# Reading mutations in a minibinder against YesU

The starting design is a 69-residue minibinder that lays two helices across strands and neighbouring loops of YesU, an uncharacterized protein from Bacillus subtilis.

Target sequence: MYKEGACLYRNPLRSKSDVKDWRMEGGGQISFDDHSLHLSHVQDEAHFVFWCPETFPDGIIVTWDFSPIEQPGLCMLFFAAAGIRGEDLFDPSLRKRTGTYPEYHSGDINALHLSYFRRKYAEERAFRTCNLRKSRGFHLAAMGADPLPSPDDADSPYRMKLIKDKGYVHFSINGLPILEWMDDGSTYGPVLTKGKIGFRQMAPMKAVYRDFAVHQAVRR

Starting design: MTEEERRELRRLKKLAARYFKYALGEIGEKVDMFGKGEGDPLEVLKRISLLSKMLPEAIAYVAEEAKRE

Predicted structure:
Amino acid sequence: MYKEGACLYRNPLRSKSDVKDWRMEGGGQISFDDHSLHLSHVQDEAHFVFWCPETFPDGIIVTWDFSPIEQPGLCMLFFAAAGIRGEDLFDPSLRKRTGTYPEYHSGDINALHLSYFRRKYAEERAFRTCNLRKSRGFHLAAMGADPLPSPDDADSPYRMKLIKDKGYVHFSINGLPILEWMDDGSTYGPVLTKGKIGFRQMAPMKAVYRDFAVHQAVRR
Amino acid sequence: MTEEERRELRRLKKLAARYFKYALGEIGEKVDMFGKGEGDPLEVLKRISLLSKMLPEAIAYVAEEAKRE
Repeated sequence: MYKEGACLYRNPLRSKSDVKDWRMEGGGQISFDDHSLHLSHVQDEAHFVFWCPETFPDGIIVTWDFSPIEQPGLCMLFFAAAGIRGEDLFDPSLRKRTGTYPEYHSGDINALHLSYFRRKYAEERAFRTCNLRKSRGFHLAAMGADPLPSPDDADSPYRMKLIKDKGYVHFSINGLPILEWMDDGSTYGPVLTKGKIGFRQMAPMKAVYRDFAVHQAVRR
Repeated sequence: MTEEERRELRRLKKLAARYFKYALGEIGEKVDMFGKGEGDPLEVLKRISLLSKMLPEAIAYVAEEAKRE
């Protein structure tokens, strides 16, 4: 049981200035309409990860509002991302990343990532799940059902909430528990701690994001 | 409850109904795969186990939110 402690980072995602220091890796396209961040793709197959520049400690609660606009595609949240030897994610000694998925799960960084709104392939649209994976190594850690509707049926926005505290991970949508995991720190390597957070999308979907925030996780 | 709280509860119930539909569908697919010997049997059983553990938590959450009226 966790509650939000001190606010570590808050970004309303309402204008281009809000993300001027965020880093786009890959073919993502940024626009703002109605004071909301719209993420889409410069062309088919132009996948991306859009990184918040802040490096966050362990023991955090991450929240954001998500609105699916178009499918097919899928979304991920990367978190606790850093070089495999503890390098800052943007350290120039790390290999350049281009949005190509193996660079993020089988390259020179460690990260956790949560996938949701998995609608890229027909089987994903038919059997809707969220997955939690740990890298480097592409380990499947947890799975949950994904209740998000198709864009035409969406009653947006949806309040996404991720808790990460030591080995513990919990994800919910509008408070509904989706998946949970306890990393033992051995089966898939050491527990990941500090690192960056980024939004990934696989083309050609469109989605709207608002009110990204990171708070200290305080155990009740 | 305020009107805003009623609206959010209705949205939660709709979201939960979709969750249960897809969770049961996914469990059924994985059970069928296991019976046919398709995929890695340990991974298939892990996926069934993970989904089965989260269903009671989702049910309890929705029930508790409904009692706040």

On the binder's first helix, L15 and Y19 cover a largely nonpolar patch around target P147 and L176. Binder R11 forms a salt bridge with target D155, and binder Y22 hydrogen-bonds to target R128. On the second helix, L50 and L51 meet target A142 to G144, M54 lies along target P177 to E180, and Y61 rests on target G175 to P177.

Every structure and outcome here comes from computer prediction, with nothing measured in a laboratory. Each variant is compared with the baseline, meaning the best design up to that point, and all mutations are in the binder.

## K46N

Q: What happens when K46, on the second helix, becomes a shorter, neutral asparagine?

A: The variant is predicted to bind about as well as the baseline, which stays in place. K46 only grazes target Y188, and asparagine finds no lasting partner. Binder L15 and A16 also lose contact with target L176, at no apparent cost. The lysine seems to contribute little here.

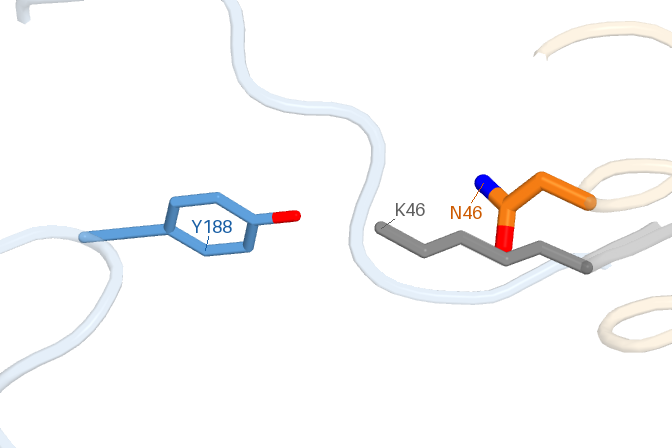
K46N beside target Y188, with the old side chain in gray, the new one in orange and the target in blue. Here and below, any dashes link polar atoms that lie close in one sampled model; only those that persist from model to model count as bonds in the text.

## R11N, L12D, A23M and Y61T

Q: How does the design fare with R11N, L12D and A23M on the first helix and Y61T on the second?

A: It is predicted to bind far worse, and the mutations are dropped. In the baseline, R11 pairs with target D155, L12 leans on target L176, A23 brushes target A145, and Y61 covers target G175 to P177. The variant cannot be placed reliably, so its contacts are unknown. Putting a charge beside target L176 and removing an aromatic ring are both plausible costs, but no mutation can be singled out.

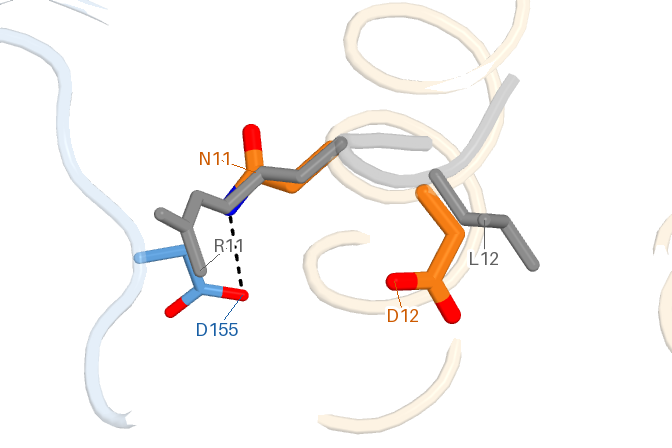
R11N and L12D with target D155, the old binder overlaid on the new pose.

## L15V and E26Q

Q: What follows from two conservative mutations on the first helix, L15V and E26Q?

A: Predicted binding is far worse, so the baseline stands. L15 nestles among target P147, Y158, I173, N174 and L176, while E26 lies against target T129. No dependable arrangement emerges for the variant. Valine is shorter than leucine and less comfortable in a helix, so it may fill the patch poorly, though E26Q could equally be responsible.

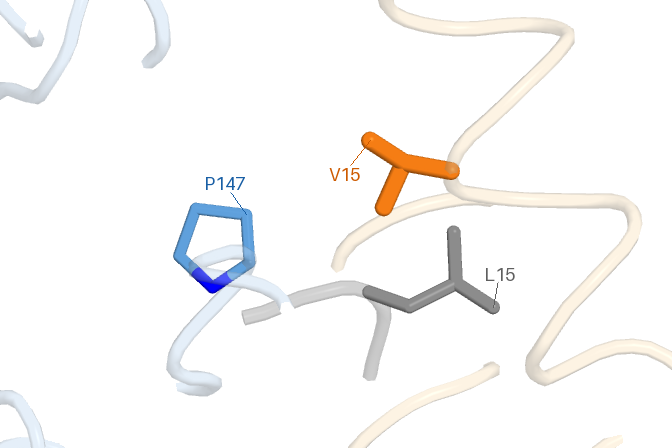
L15V with target P147, the old binder overlaid on the new pose.

## Y19W and Y22Q

Q: What if the first helix's Y19 becomes tryptophan and its Y22 becomes glutamine?

A: This variant is predicted to bind far worse and is set aside. W19 keeps the tyrosine's contacts with target A145, P147 and L176 but misses I178. Q22 only skims target R128, D146 and P147, without Y22's hydrogen bond to R128.

The binder also shifts. Its R11 loses the salt bridge to target D155 and its hydrogen bonds to the target backbone, while binder K14 takes over the bridge. The bulkier ring may force this repositioning, but the two mutations are not separated here.

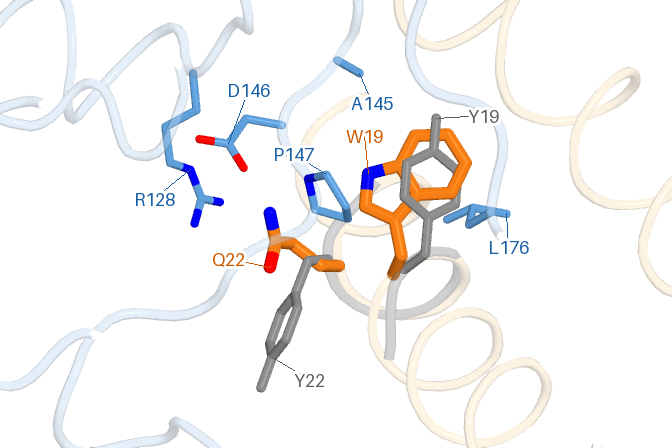
Y19W and Y22Q with target R128, A145, D146, P147 and L176, the old binder overlaid on the new pose.

## K46W and R47M

Q: How does trading adjacent positive charges on the second helix for hydrophobic side chains, K46W and R47M, turn out?

A: The pair is predicted to bind far worse, and neither mutation is kept. K46 lies at the edge of target Y188, and R47 rests on target M143, close to the positive target R133. Removing that repulsion might seem helpful, yet the variant has no convincing bound position. The old contacts do not explain so large a loss.

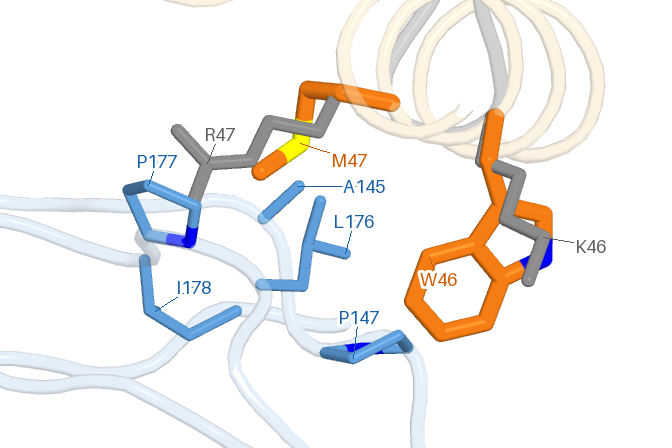
R47M and K46W with target A145, P147 and L176 to I178, the old binder overlaid on the new pose.

## R18Y and Y61I

Q: What is the effect of adding a ring to the first helix with R18Y while removing one from the second with Y61I?

A: The design is predicted to bind far worse, leaving the baseline unchanged. R18 lies over target P147 and P149, despite the nearby positive charge of target R128, and Y61 spreads across target G175 to P177. Where the new side chains sit is uncertain. Branched isoleucine may be a poor substitute for a flat ring, and losing the flexible arginine may also matter.

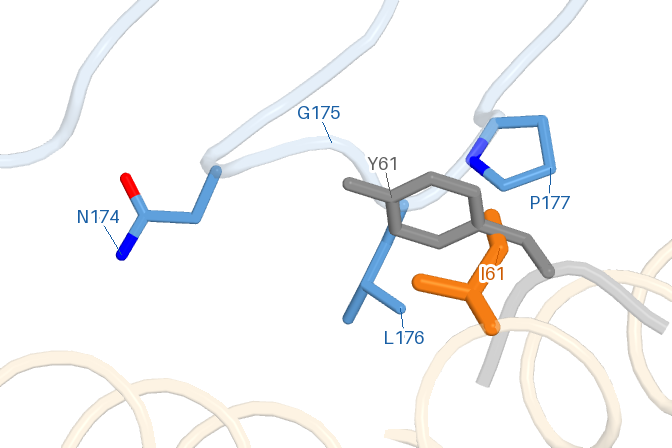
Y61I with target N174, G175, L176 and P177.

## L50I and A58K

Q: How does the second helix respond to L50I together with A58K?

A: Binding is predicted to be far worse, and both are discarded. L50 contacts target A142 and M143, while A58 is just within reach of target L176 and P177. The variant yields no trustworthy complex. A long, charged lysine may fit badly so close to a nonpolar surface, although isoleucine's different branching could contribute.

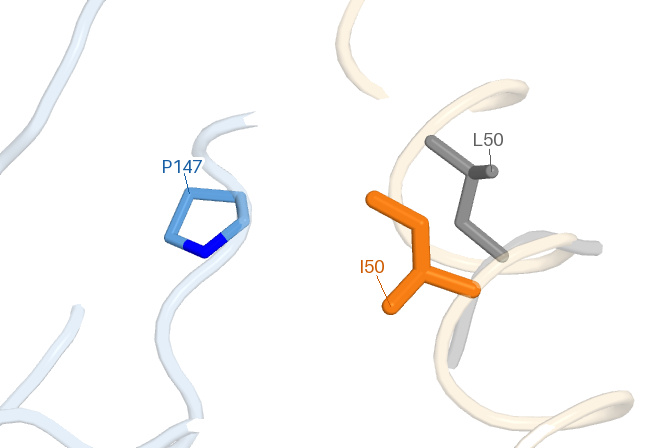
L50I with target P147, the old binder overlaid on the new pose.

## L15Y

Q: What does L15Y, on the first helix, do by itself?

A: The variant is predicted to bind far worse, so leucine stays. L15 fits between target P147, Y158, I173, N174 and L176, whereas the tyrosine variant has no well-defined placement. A longer, rigid side chain with a polar tip probably does not suit this mostly hydrophobic space.

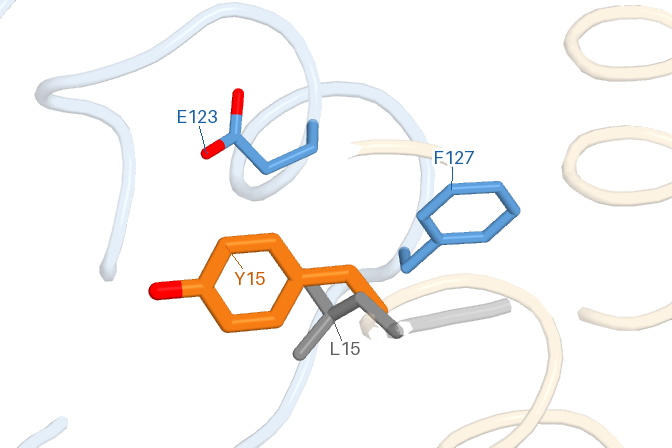
L15Y with target E123 and F127, the old binder overlaid on the new pose.

## E26Q

Q: What happens when E26Q, which turns an acid into an amide, is made alone?

A: It is predicted to bind far worse and is not carried forward. E26 touches target T129 without forming a salt bridge, and the variant cannot be positioned with confidence. That contact does not account for the drop. The result does mean that the earlier loss with L15V and E26Q cannot be pinned on valine.

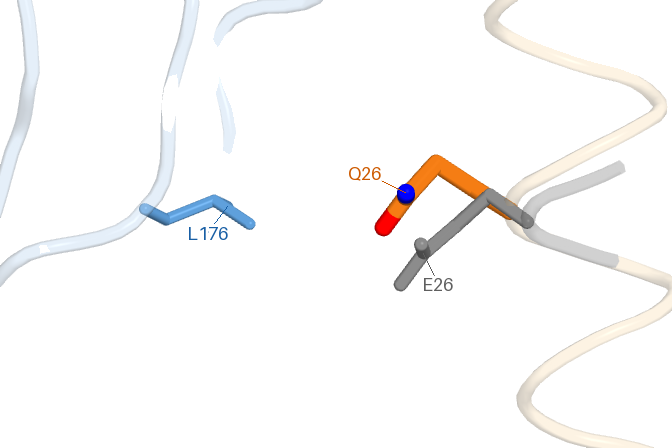
E26Q with target L176, the old binder overlaid on the new pose.

## L15W

Q: How does tryptophan, larger and less polar than tyrosine, do in place of L15?

A: L15W is also predicted to bind far worse, and the baseline holds. Leucine's packing around target P147, Y158 and L176 gives way to an unresolved interface. With both aromatic replacements faring badly, size and shape appear to matter here more than hydrophobicity alone.

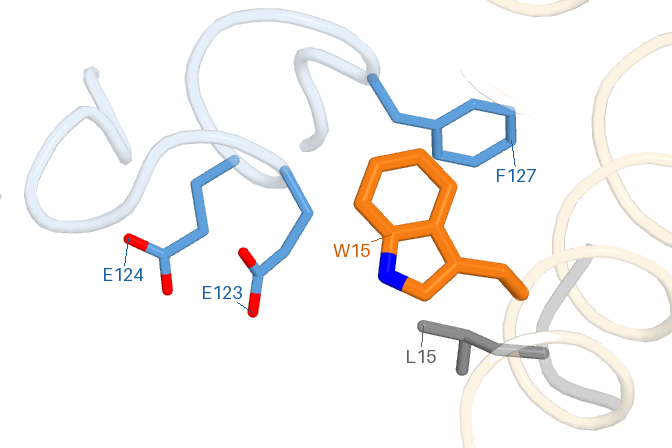
L15W with target E123, E124 and F127, the old binder overlaid on the new pose.

## Y19W

Q: What does Y19W do when binder Y22 is left in place?

A: Predicted binding is again far worse, so the tyrosine remains. Y19 sits among target A145, P147, L176 and I178, and this time the tryptophan variant has no reliable docking position. Y19W is therefore enough to cause a large loss without Y22Q, perhaps because its fused rings are too wide for the site.

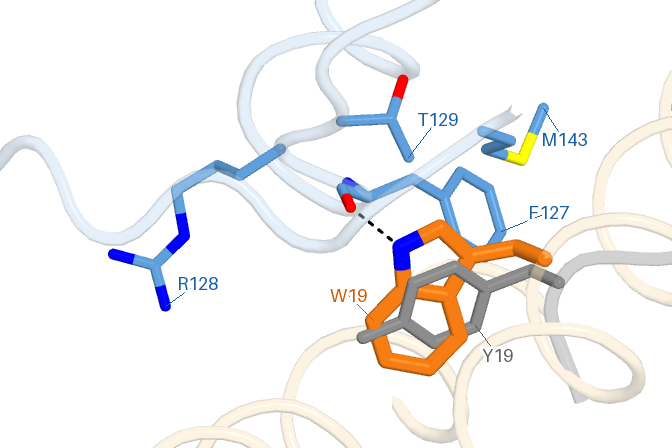
Y19W with target F127, R128, T129 and M143, the old binder overlaid on the new pose.

## Y61F

Q: What comes of removing a hydroxyl from the second helix with Y61F?

A: The variant is predicted to bind far better and becomes the baseline. F61 covers target G175, L176 and P177, just as tyrosine does. The differences lie elsewhere: binder Y19 gains a hydrogen bond to the backbone of target I178, binder L50 reaches target L140, and binder A16 leaves target L176. The helices may settle more favorably in this setting, but the ring's own contacts do not explain the size of the gain.

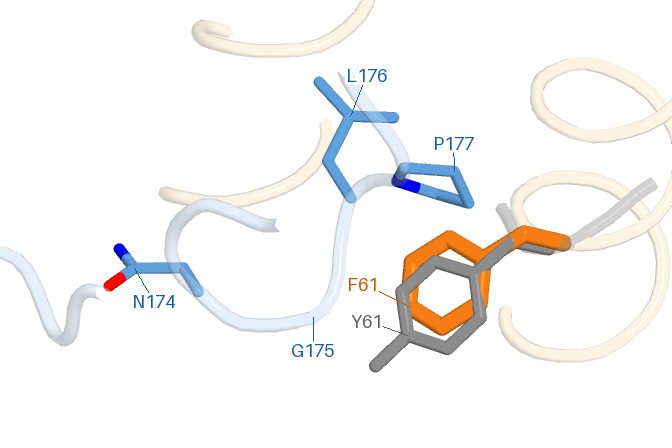
Y61F with target N174, G175, L176 and P177.

## R11V and Y19F

Q: With F61 in place, how do R11V and Y19F on the first helix affect the design?

A: It is predicted to bind better, and both mutations join the baseline. V11 still touches target D155 but gives up arginine's salt bridge and its hydrogen bonds to the backbone of target D155 and P157. Binder K14 now pairs with D155, which may compensate.

F19 stays against target A145, L176 and I178, losing the P147 contact and the hydrogen bond to I178. Phenylalanine plausibly suits this nonpolar patch because it keeps tyrosine's ring without tryptophan's bulk. Neither mutation is tested alone, so the gain belongs to the pair.

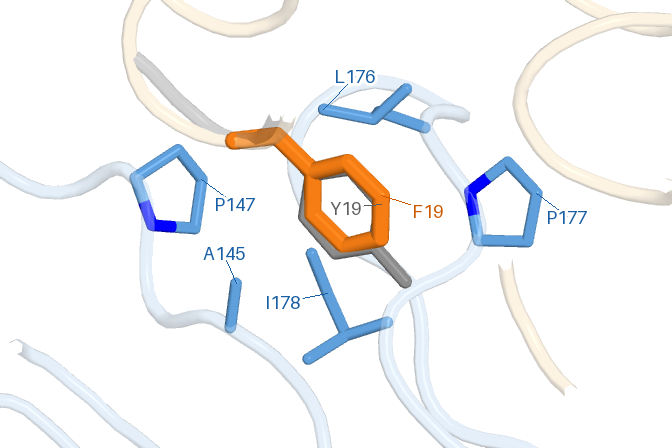
Y19F with target A145, P147, L176, P177 and I178.

## Y22H, E26L, L50Q and F61Y

Q: What results from Y22H and E26L on the first helix, combined with L50Q and the reversal F61Y on the second?

A: The variant is predicted to bind slightly better, and all four are kept. H22 preserves the contact with target R128 and adds a hydrogen bond to the backbone of target D146. L26 retains target T129 and reaches A145, so a negative charge is not essential at this position. Q50 stays against target A142 and trades leucine's packing on target L140 and M143 for hydrogen bonds to the backbone of A141 and M143. Y61 keeps the ring's contacts and bonds to the backbone of target N174.

Elsewhere, binder K30 meets target M143. Binder R47 bonds to the backbone of target L140 and A141 and is no longer near target R133, while binder K46 loses hydrogen bonds to target L140 and Y188. The small net gain could conceal both helpful and harmful mutations.

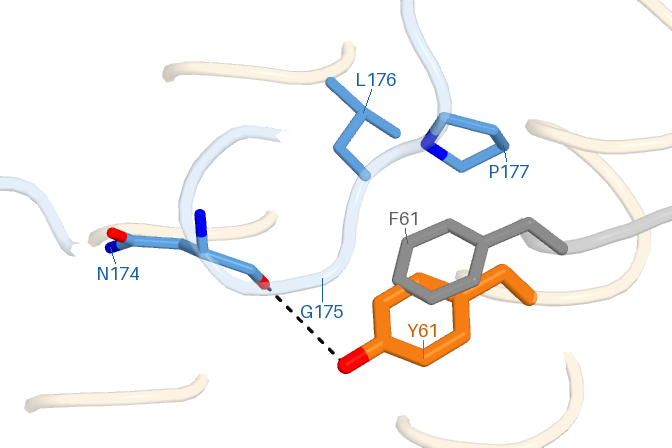
F61Y with target N174, G175, L176 and P177.

## The resulting design

This last variant is the best overall and is predicted to bind far better than the start. It carries R11V, Y19F, Y22H, E26L and L50Q, with position 61 back to tyrosine.

Final design: MTEEERRELRVLKKLAARFFKHALGLIGEKVDMFGKGEGDPLEVLKRISQLSKMLPEAIAYVAEEAKRE

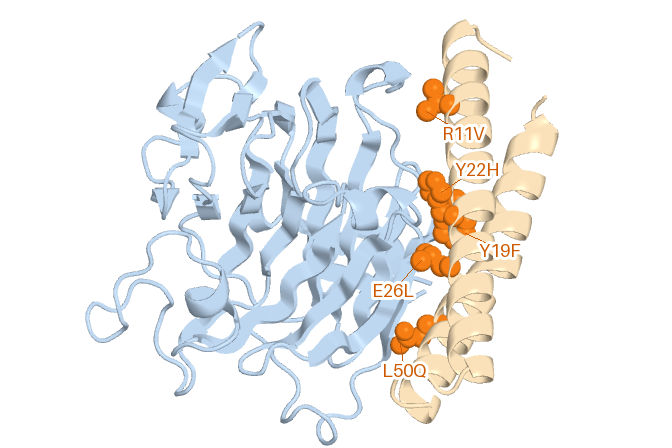
The final complex, with the target in pale blue, the binder in pale orange and side chains that differ from the start as orange spheres.

## What YesU wants from a binder

The predictions favor a closely fitted hydrophobic center. That means leucine at binder position 15 against target P147 and Y158, a single aromatic ring at 19 against target A145, L176 and I178, and phenylalanine or tyrosine at 61 over target G175 to P177. Phenylalanine does far better in the only direct comparison at 61. Binder L51 and M54 extend this surface, though neither is varied.

Around that center, the best model has binder H22, R47 and Q50 hydrogen-bonding to the target backbone, and binder L26 against target T129 and A145. Binder K14 and K53 pair with target D155 and E180, respectively. These features are supported as a set rather than individually.

The predictions most clearly disfavor tyrosine or tryptophan at binder position 15, tryptophan at 19 and glutamine at 26. Aspartate at 12, lysine at 58, hydrophobic replacements at 46 and 47, and loss of the ring at 61 also warrant caution, although each appears only alongside other mutations.